Tuning an antibody Fv against ribonuclease P protein

The target is the ribonuclease P protein component from Eubacteriales: MPTYEKLKRNIDFTRVYRRGQHYSGRYLVLHAFKRREKERDALPRVGFAVAKKTRSSVERNRMKRLLREVFRLSELQLLPGNDIIVTARWQDQEPDQKTLGKELLYLLRKMELTKEA

The starting binder is an antibody Fv: VH: EVQLVQSGAEVKKPGSSVKVSCKASGGTSKKYIISWVRQAPGQGLEWMGGIYVYFDVTNYAQKFQGRVTITADESTSTAYMELSSLRSEDTAVYYCARTPSKKSKDHSWGQGTLVTVSS VL: NFMLTQPHSVSESPGKTVTISCTRSSGRISDYNVYWYQQRPGSAPTTVIYRDSNRPSGVPDRFSGSIDSSSNSASLTISGLKTEDEADYYCQSGGFLFIGLVFGGGTKLTVL

Predicted structure:
Amino acid sequence: MPTYEKLKRNIDFTRVYRRGQHYSGRYLVLHAFKRREKERDALPRVGFAVAKKTRSSVERNRMKRLLREVFRLSELQLLPGNDIIVTARWQDQEPDQKTLGKELLYLLRKMELTKEA
Amino acid sequence: EVQLVQSGAEVKKPGSSVKVSCKASGGTSKKYIISWVRQAPGQGLEWMGGIYVYFDVTNYAQKFQGRVTITADESTSTAYMELSSLRSEDTAVYYCARTPSKKSKDHSWGQGTLVTVSS
Amino acid sequence: NFMLTQPHSVSESPGKTVTISCTRSSGRISDYNVYWYQQRPGSAPTTVIYRDSNRPSGVPDRFSGSIDSSSNSASLTISGLKTEDEADYYCQSGGFLFIGLVFGGGTKLTVL
């Protein structure tokens, strides 16, 4: 049973970017939008993005796979009713898994998006 | 089954520090949280802080912020809690407890470490 | 900042059912995980319920946990009470991740 759904539609991404809150770390940016009361019990939705559009499609896909793996390894219980976008923004020096996970946990905690593991 | 074995009892003077160890054996998951909990004589349980070991992410109860340091050595499967500027009110049994990954049923407590602070 | 309120003591006869409540003073209890611990005199605590309603290995199924959003409370229910269940019981819940974790004051269960 999945603990979150994929954030799919461009309109949902746009809503998170325009109406949500964000917090930036060294390597990641998190955007989150709390859905309205009637959807507060619905599964959270997560999208993964890469900030640098000049990267090759192969490189962008590799960065997204790294984000998904770090997210999976964190084993987090995300709060329902939230739409979340995790954006990679590092350039040349790629952080390792533990560094990304540490920042991810910090950002999720700062934005109050998760229960304990 | 994971077992947590803590270091032995200590007698300390006011103003000193104590460092309690908590060694895990029998588990294979690297994704777990170690919490430190204390219990003064005749009192209830009090959470002091914890560490998500794999990512080295710590948090402390506000009451202990500035006096407690929690660390872990992943290579030896050992966590540590150090409490400084000890007072008589810090006399308690100190426990470590482990919450493994979300799908594991292994929840373990150490046997406890009595720390007595007396002049 | 919040508190978890438990009754100071409860008692019931062997074979019967007891329910121990744990009421959260602020924030929705359903937004956080609830844990229940058993502590016999002179012993370390043991976990009997984690993440609201799950039992660790070795905990009998007569122990159950539940959440009641309308009363903003969690409950530990013990059916088929045995004299060995006589112990102190603590609930624990917190904020996001392990920030702000709080124990309830504890409940002494007597089996008469």

The site spans two helical stretches of the target, around L73 and from Q97 to R109, and the loops that follow them, E75 to L79 and E112 to A117. Binder residues are marked VH or VL, and numbering is sequential along each chain. All structures and outcomes here are computed, and none is confirmed by experiment. Each candidate is made from the current lead, initially the starting binder.

1. The first candidate has Y to F at VH position 52 and S to G at VL position 30. The tyrosine hydrogen-bonds to the target's S74 backbone and touches L105 and A117; the serine's backbone bonds to target K115. Does this give the target a stronger predicted partner? No, an equivalent one, so the lead stays. VH F52 rests against target S74 and L105, and VL G30 keeps the backbone bond, suggesting that neither hydroxyl is essential.

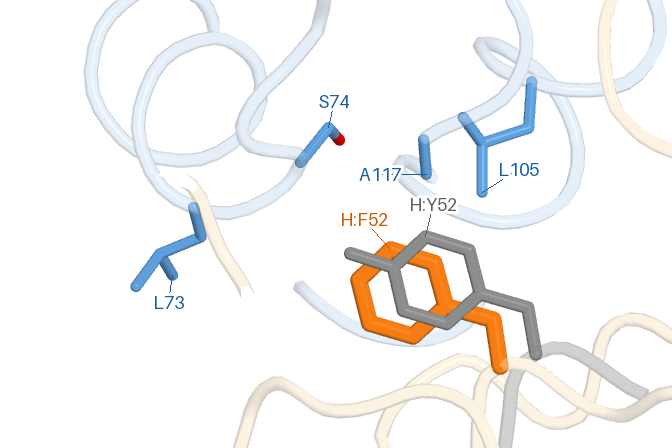
VH Y to F at position 52, with the old side chain gray, the new one orange, and target L73, S74, L105 and A117 blue. Dashes in these pictures mark polar contacts in a single prediction; the discussion ignores those that don't recur across predictions.

2. Take K to I at VH position 31 and K to L at VH position 102. The first lysine lies against target L73 and E75; the second grazes T3 and E75. Would you agree that this candidate should bind better? The prediction agrees, and it becomes the lead. VH I31 keeps the same neighbors, while VH L102 meets target E75, L76 and Q77, bonding to E75 through its backbone. VH Y54 also gains a hydrogen bond to target Q97. Closer packing may help, though neither mutation can take the credit alone.

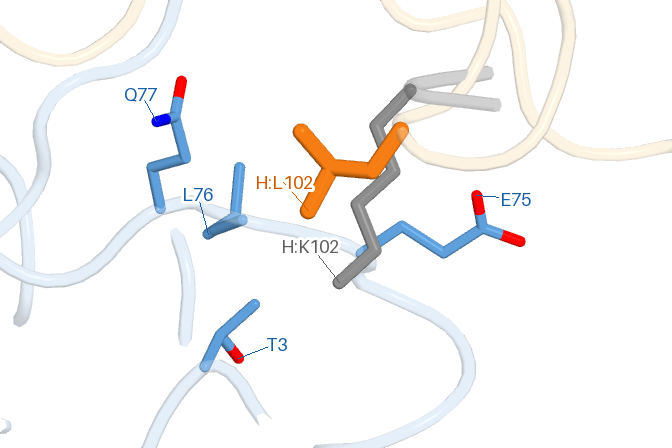
VH K to L at position 102, with target T3, E75, L76 and Q77.

3. VH T99 has no stable target contact, while VH L102 lies along target E75 to Q77. Is there any binding benefit from T to S at position 99 with L to R at position 102? Neither benefit nor harm is predicted, and the lead stays. VH S99 remains out of contact, and the arginine retains only the packing and backbone bond with target E75, so leucine's wider contact seems dispensable.

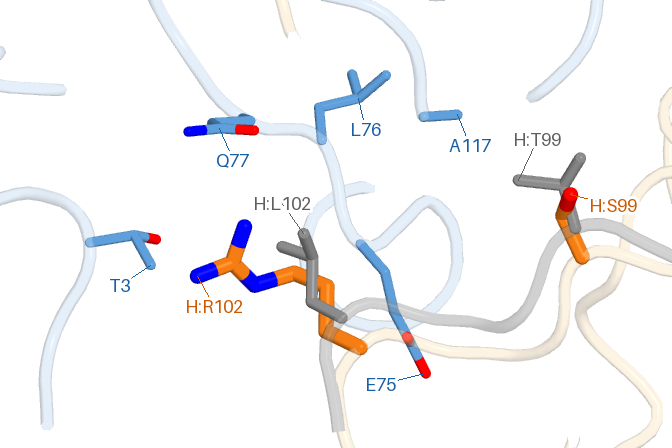
VH L to R at position 102 and T to S at position 99, with target T3, E75, L76, Q77 and A117.

4. VL G95 only brushes target E116. Does G to N at position 95 weaken or strengthen the association? It strengthens the modelled association, and this candidate takes the lead. VL N95 bonds backbone to backbone with target E116, as VL L97 now does with target T114. Asparagine is less flexible than glycine and may steady the loop for this pairing.

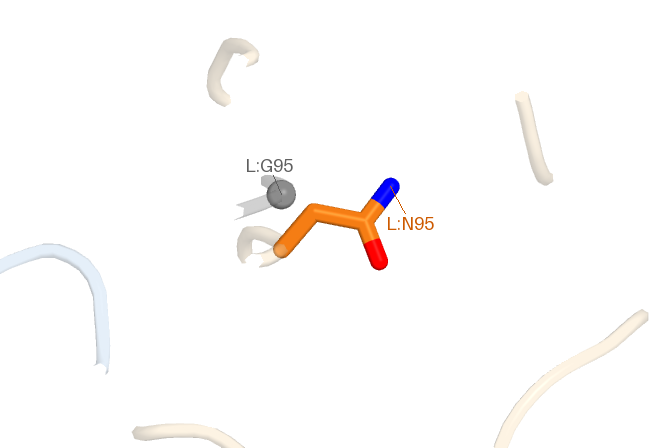
VL G to N at position 95, with no target residue near enough to draw.

5. VH F55 nestles among target L73, S74, K98, G101 and L105, and VH V57 meets target K102, L105 and Y106. Do F to Y at position 55 and V to G at position 57 make a stronger partner? No, the prediction is a weaker one, and both are dropped. The tyrosine leaves target L73 and S74, the glycine makes no lasting contact, and VH E74 loses its salt bridge to target K98. Reduced nonpolar packing is a likely cause.

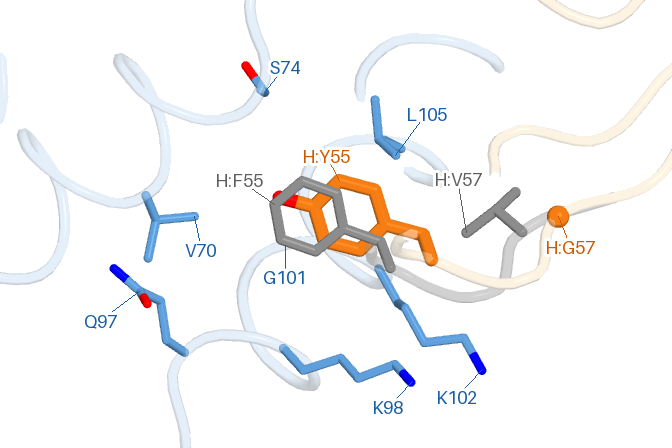
VH F to Y at position 55 and V to G at position 57, with target S74, K98, G101, K102 and L105.

6. Consider Y to E at VH position 54 with R to H at VL position 51. The tyrosine bonds to target Q97 and leans on K98; the arginine scarcely reaches target Q77. Agree or disagree: this candidate binds better? Disagree; it is predicted to bind far worse and is set aside. It cannot be placed reliably on the target. Losing the tyrosine's contacts seems the likelier cause, but this pair does not isolate it.

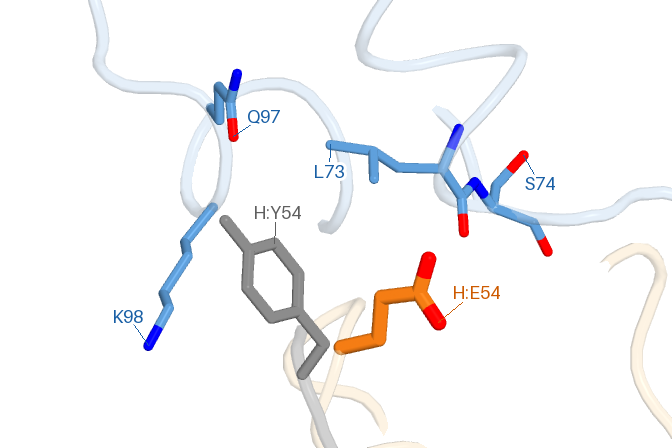
VH Y to E at position 54, overlaid on the earlier design's pose, with target L73, S74, Q97 and K98.

7. VH I31 touches target L73 and E75. Is anything gained from I to V at position 31? Predicted binding neither gains nor suffers, and isoleucine stays. Valine keeps only the contact with target L73, so a smaller nonpolar side chain appears sufficient.

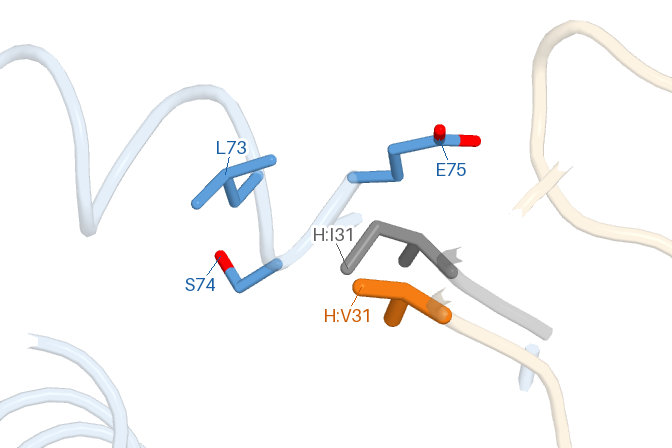
VH I to V at position 31, with target L73, S74 and E75.

8. VL R28 sits against target R40, another positive residue. Does R to E at position 28 loosen or tighten the association? It loosens it in the prediction, so arginine stays. The glutamate forms no lasting contact, and VL L97 loses its backbone bond to target T114. Charge reversal may disappoint because it gives up packing without forming a salt bridge.

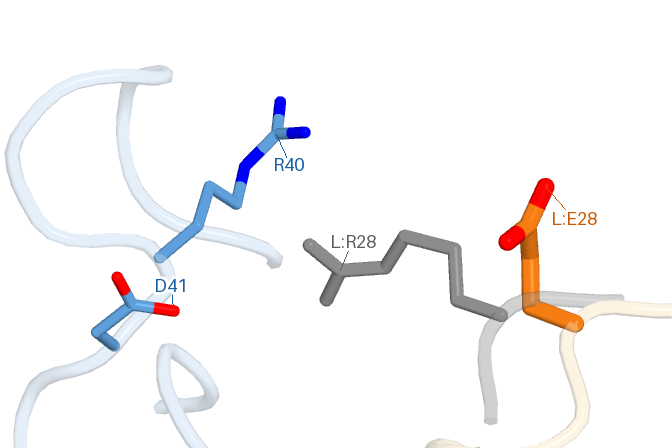
VL R to E at position 28, with target R40 and D41.

9. VL Y35 hydrogen-bonds to the target's A117 backbone. VL F98 touches target R109 and bonds through its backbone to R109 and E116. Can you tell whether Y to F at position 35 with F to M at position 98 makes a stronger partner? The computed partner is equivalent, and neither mutation is kept. VL F35 loses contact, while VL M98 retains the backbone bond to target E116, perhaps the more useful interaction.

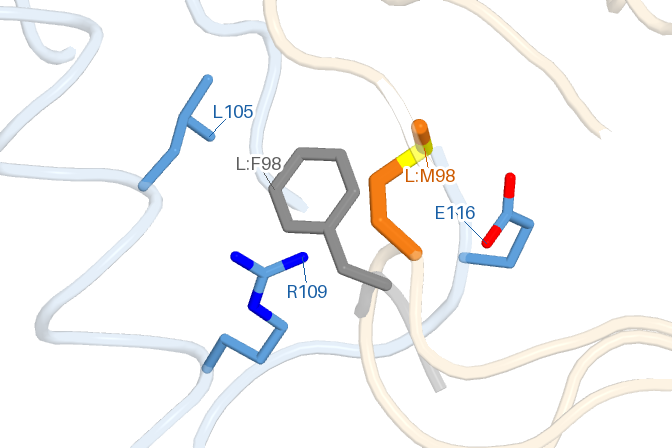
VL F to M at position 98, with target L105, R109 and E116.

10. VH S101 now only skims target E75. Would you accept the claim that S to G at position 101 improves binding? The prediction says it is about equal, leaving the lead unchanged. Glycine also skims target E75, and VH K103 gains a backbone bond to it. The serine side chain seems to contribute little.

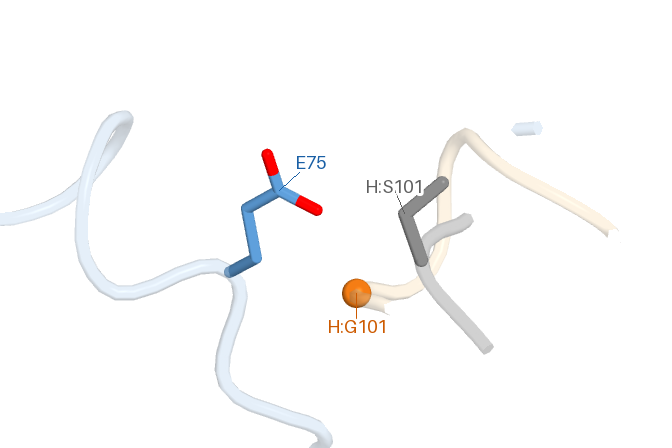
VH S to G at position 101, with target E75.

11. VH Y52 bonds to the target's S74 backbone and touches L105, while VH S101 grazes target E75. Is there a benefit from combining Y to F at position 52 with S to G at position 101? Yes, a predicted benefit, and both enter the lead. VH F52 packs against target S74 and L105 without the hydrogen bond, and the glycine still grazes E75. VH I33 now reaches target A117, and VH D56 gains a salt bridge and backbone bond to target K102. Each mutation appears in an earlier tie, so together they may let the loops settle differently.

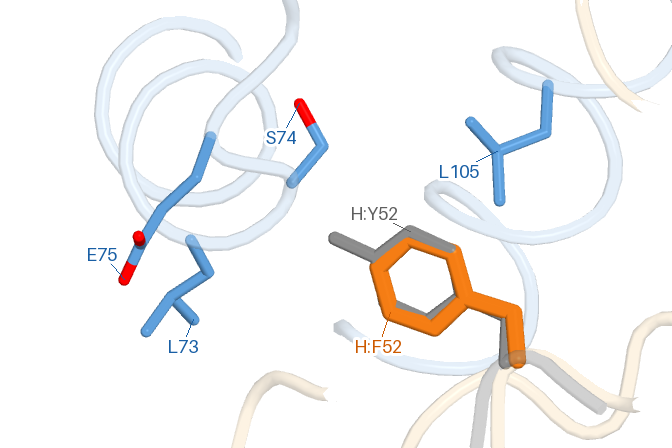
VH Y to F at position 52, with target L73, S74, E75 and L105.

12. VH K103 bonds through its backbone to target E75, near the like-charged R72. VL L97 touches target L105 and pairs backbones with T114. Do K to N at VH position 103 and L to H at VL position 97 weaken or strengthen the association? They do neither in the model, and the lead holds. The asparagine hardly touches target E75, and the histidine shifts to R109. A new salt bridge from VL R28 to target D41 may help offset the lost bonds.

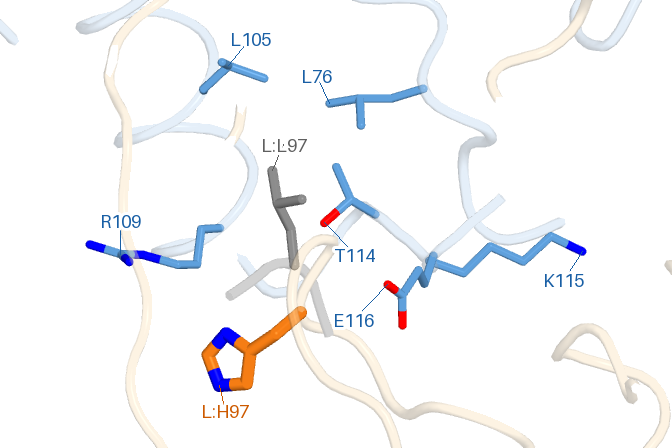
VL L to H at position 97, with target L105, R109, T114 and E116.

13. VH G101 lightly touches target E75, and VL R28 has no stable contact in the current lead. Would G to H at VH position 101 with R to Y at VL position 28 give a stronger partner? No, a weaker one is predicted, so neither is kept. The histidine bonds to the backbone of target S74 and E75 and reaches A117, while the tyrosine stays out of contact. VH D56 loses its salt bridge to target K102, hinting that added bulk disturbs the fit elsewhere.

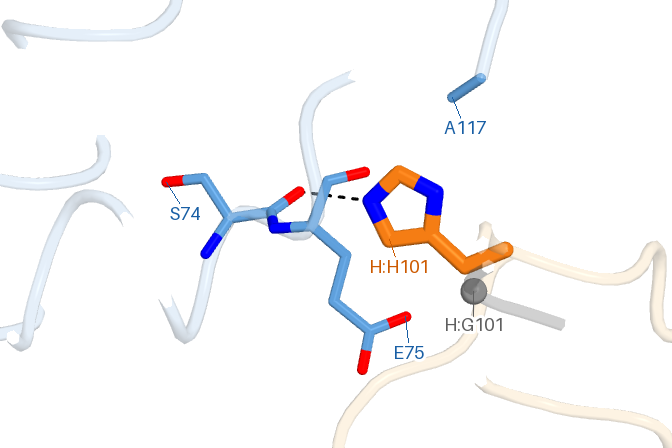
VH G to H at position 101, with target S74, E75 and A117.

14. VL D31 brushes target L79 and K115, while VL L97 engages target L105 and T114. Do you agree that D to Q at position 31 with L to Y at position 97 makes a better binder? The prediction is for worse binding, and the lead stands. The glutamine remains peripheral. The tyrosine touches target L105 and A117 and trades the T114 backbone bond for one to E116. VH D56 loses its bonds to target K102, possibly because the larger ring shifts the binder.

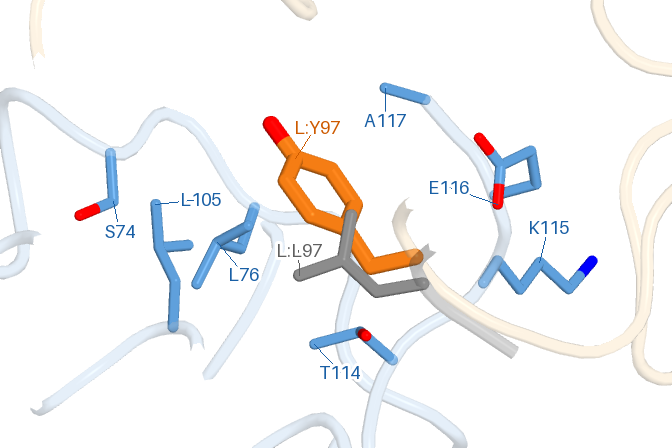
VL L to Y at position 97, with target L105, T114, E116 and A117.

15. VH F52 rests on target S74 and L105, and VL F96 on target L79 and E112. Any benefit from F to M at VH position 52 with F to N at VL position 96? None; the pair is a predicted liability and is dropped. The methionine barely reaches its neighbors, and the asparagine hydrogen-bonds to target E112 but leaves L79. The new bond probably cannot replace the lost aromatic packing.

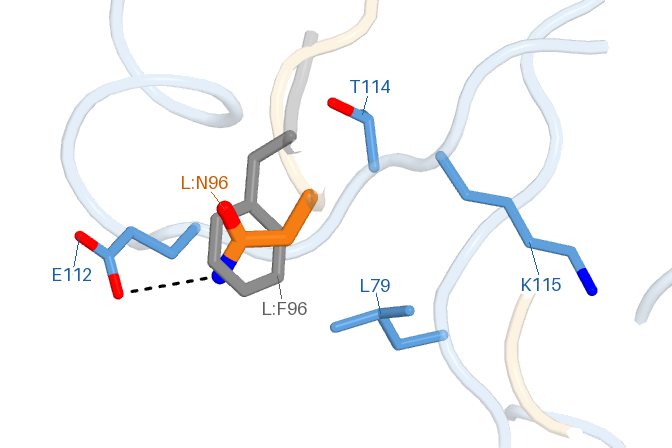
VL F to N at position 96, with target L79, E112, T114 and K115.

16. VH Y54 bonds to target Q97 and lies against K98. Does Y to D at position 54 weaken or strengthen the association? It greatly weakens the predicted association, and tyrosine stays. No dependable binding arrangement emerges, and here one mutation is responsible. Despite the positive target K98 nearby, a short acid apparently cannot replace the ring's reach and packing.

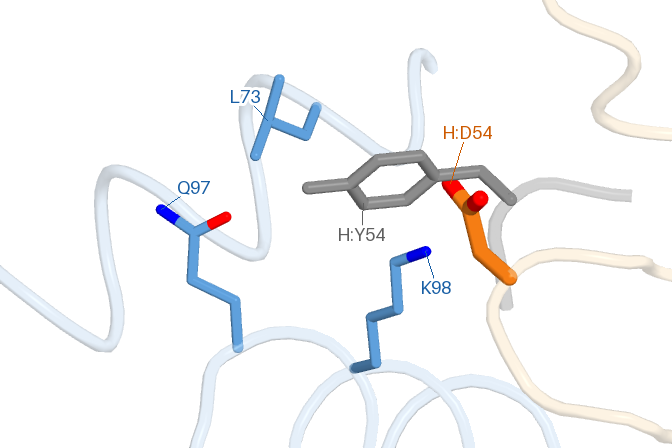
VH Y to D at position 54, overlaid on the earlier design's pose, with target L73, Q97 and K98.

17. VL F96 lies against target L79 and E112. Does F to L at position 96 offer the target a stronger partner? No, an equivalent one by computation, so the lead holds. Leucine merely grazes target E116, but VL N95 gains hydrogen bonds to target T114 and VL F98 meets target R109, which may compensate.

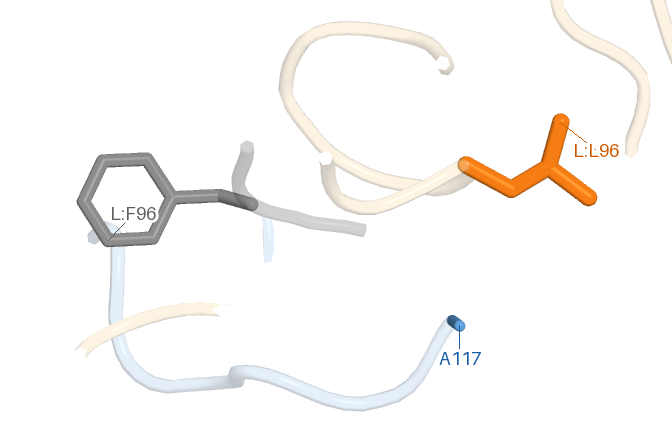
VL F to L at position 96, with the old binder overlaid on the new pose and target A117 drawn.

The best design overall is candidate 11: VH: EVQLVQSGAEVKKPGSSVKVSCKASGGTSKIYIISWVRQAPGQGLEWMGGIFVYFDVTNYAQKFQGRVTITADESTSTAYMELSSLRSEDTAVYYCARTPGLKSKDHSWGQGTLVTVSS VL: NFMLTQPHSVSESPGKTVTISCTRSSGRISDYNVYWYQQRPGSAPTTVIYRDSNRPSGVPDRFSGSIDSSSNSASLTISGLKTEDEADYYCQSGNFLFIGLVFGGGTKLTVL

It carries I31, F52, G101 and L102 in VH and N95 in VL. It is predicted to bind far better than the start, with moderate confidence in the modelled interface.

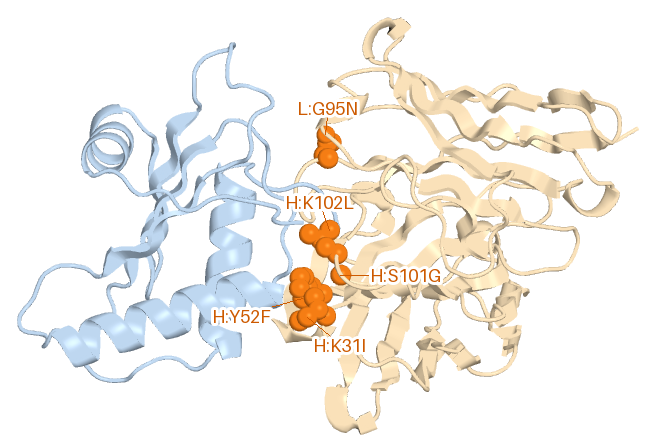
The final complex, with the target pale blue, the binder pale orange and side chains that differ from the start as orange spheres.

Against the target's helices, the predictions favor an aromatic and nonpolar cluster: VH F52, F55 and V57 around target L105, and above all VH Y54 against target Q97 and K98. Acidic VH D56 and E74 pair with target K102 and K98, respectively. Near target L73 and E75, isoleucine or valine suits VH position 31, leucine or arginine fits VH position 102, and VH G101 is favored alongside VH F52. The target's tail is held largely through backbone bonds from VL N95, L97 and F98, with room for different nonpolar side chains at VL positions 96 and 98.

The predictions argue most strongly against an acid at VH position 54, and also against glutamate at VL position 28. Less certainly, because the mutations come in pairs, they disfavor thinning the nonpolar cluster or placing histidine at VH position 101 or tyrosine at VL position 97.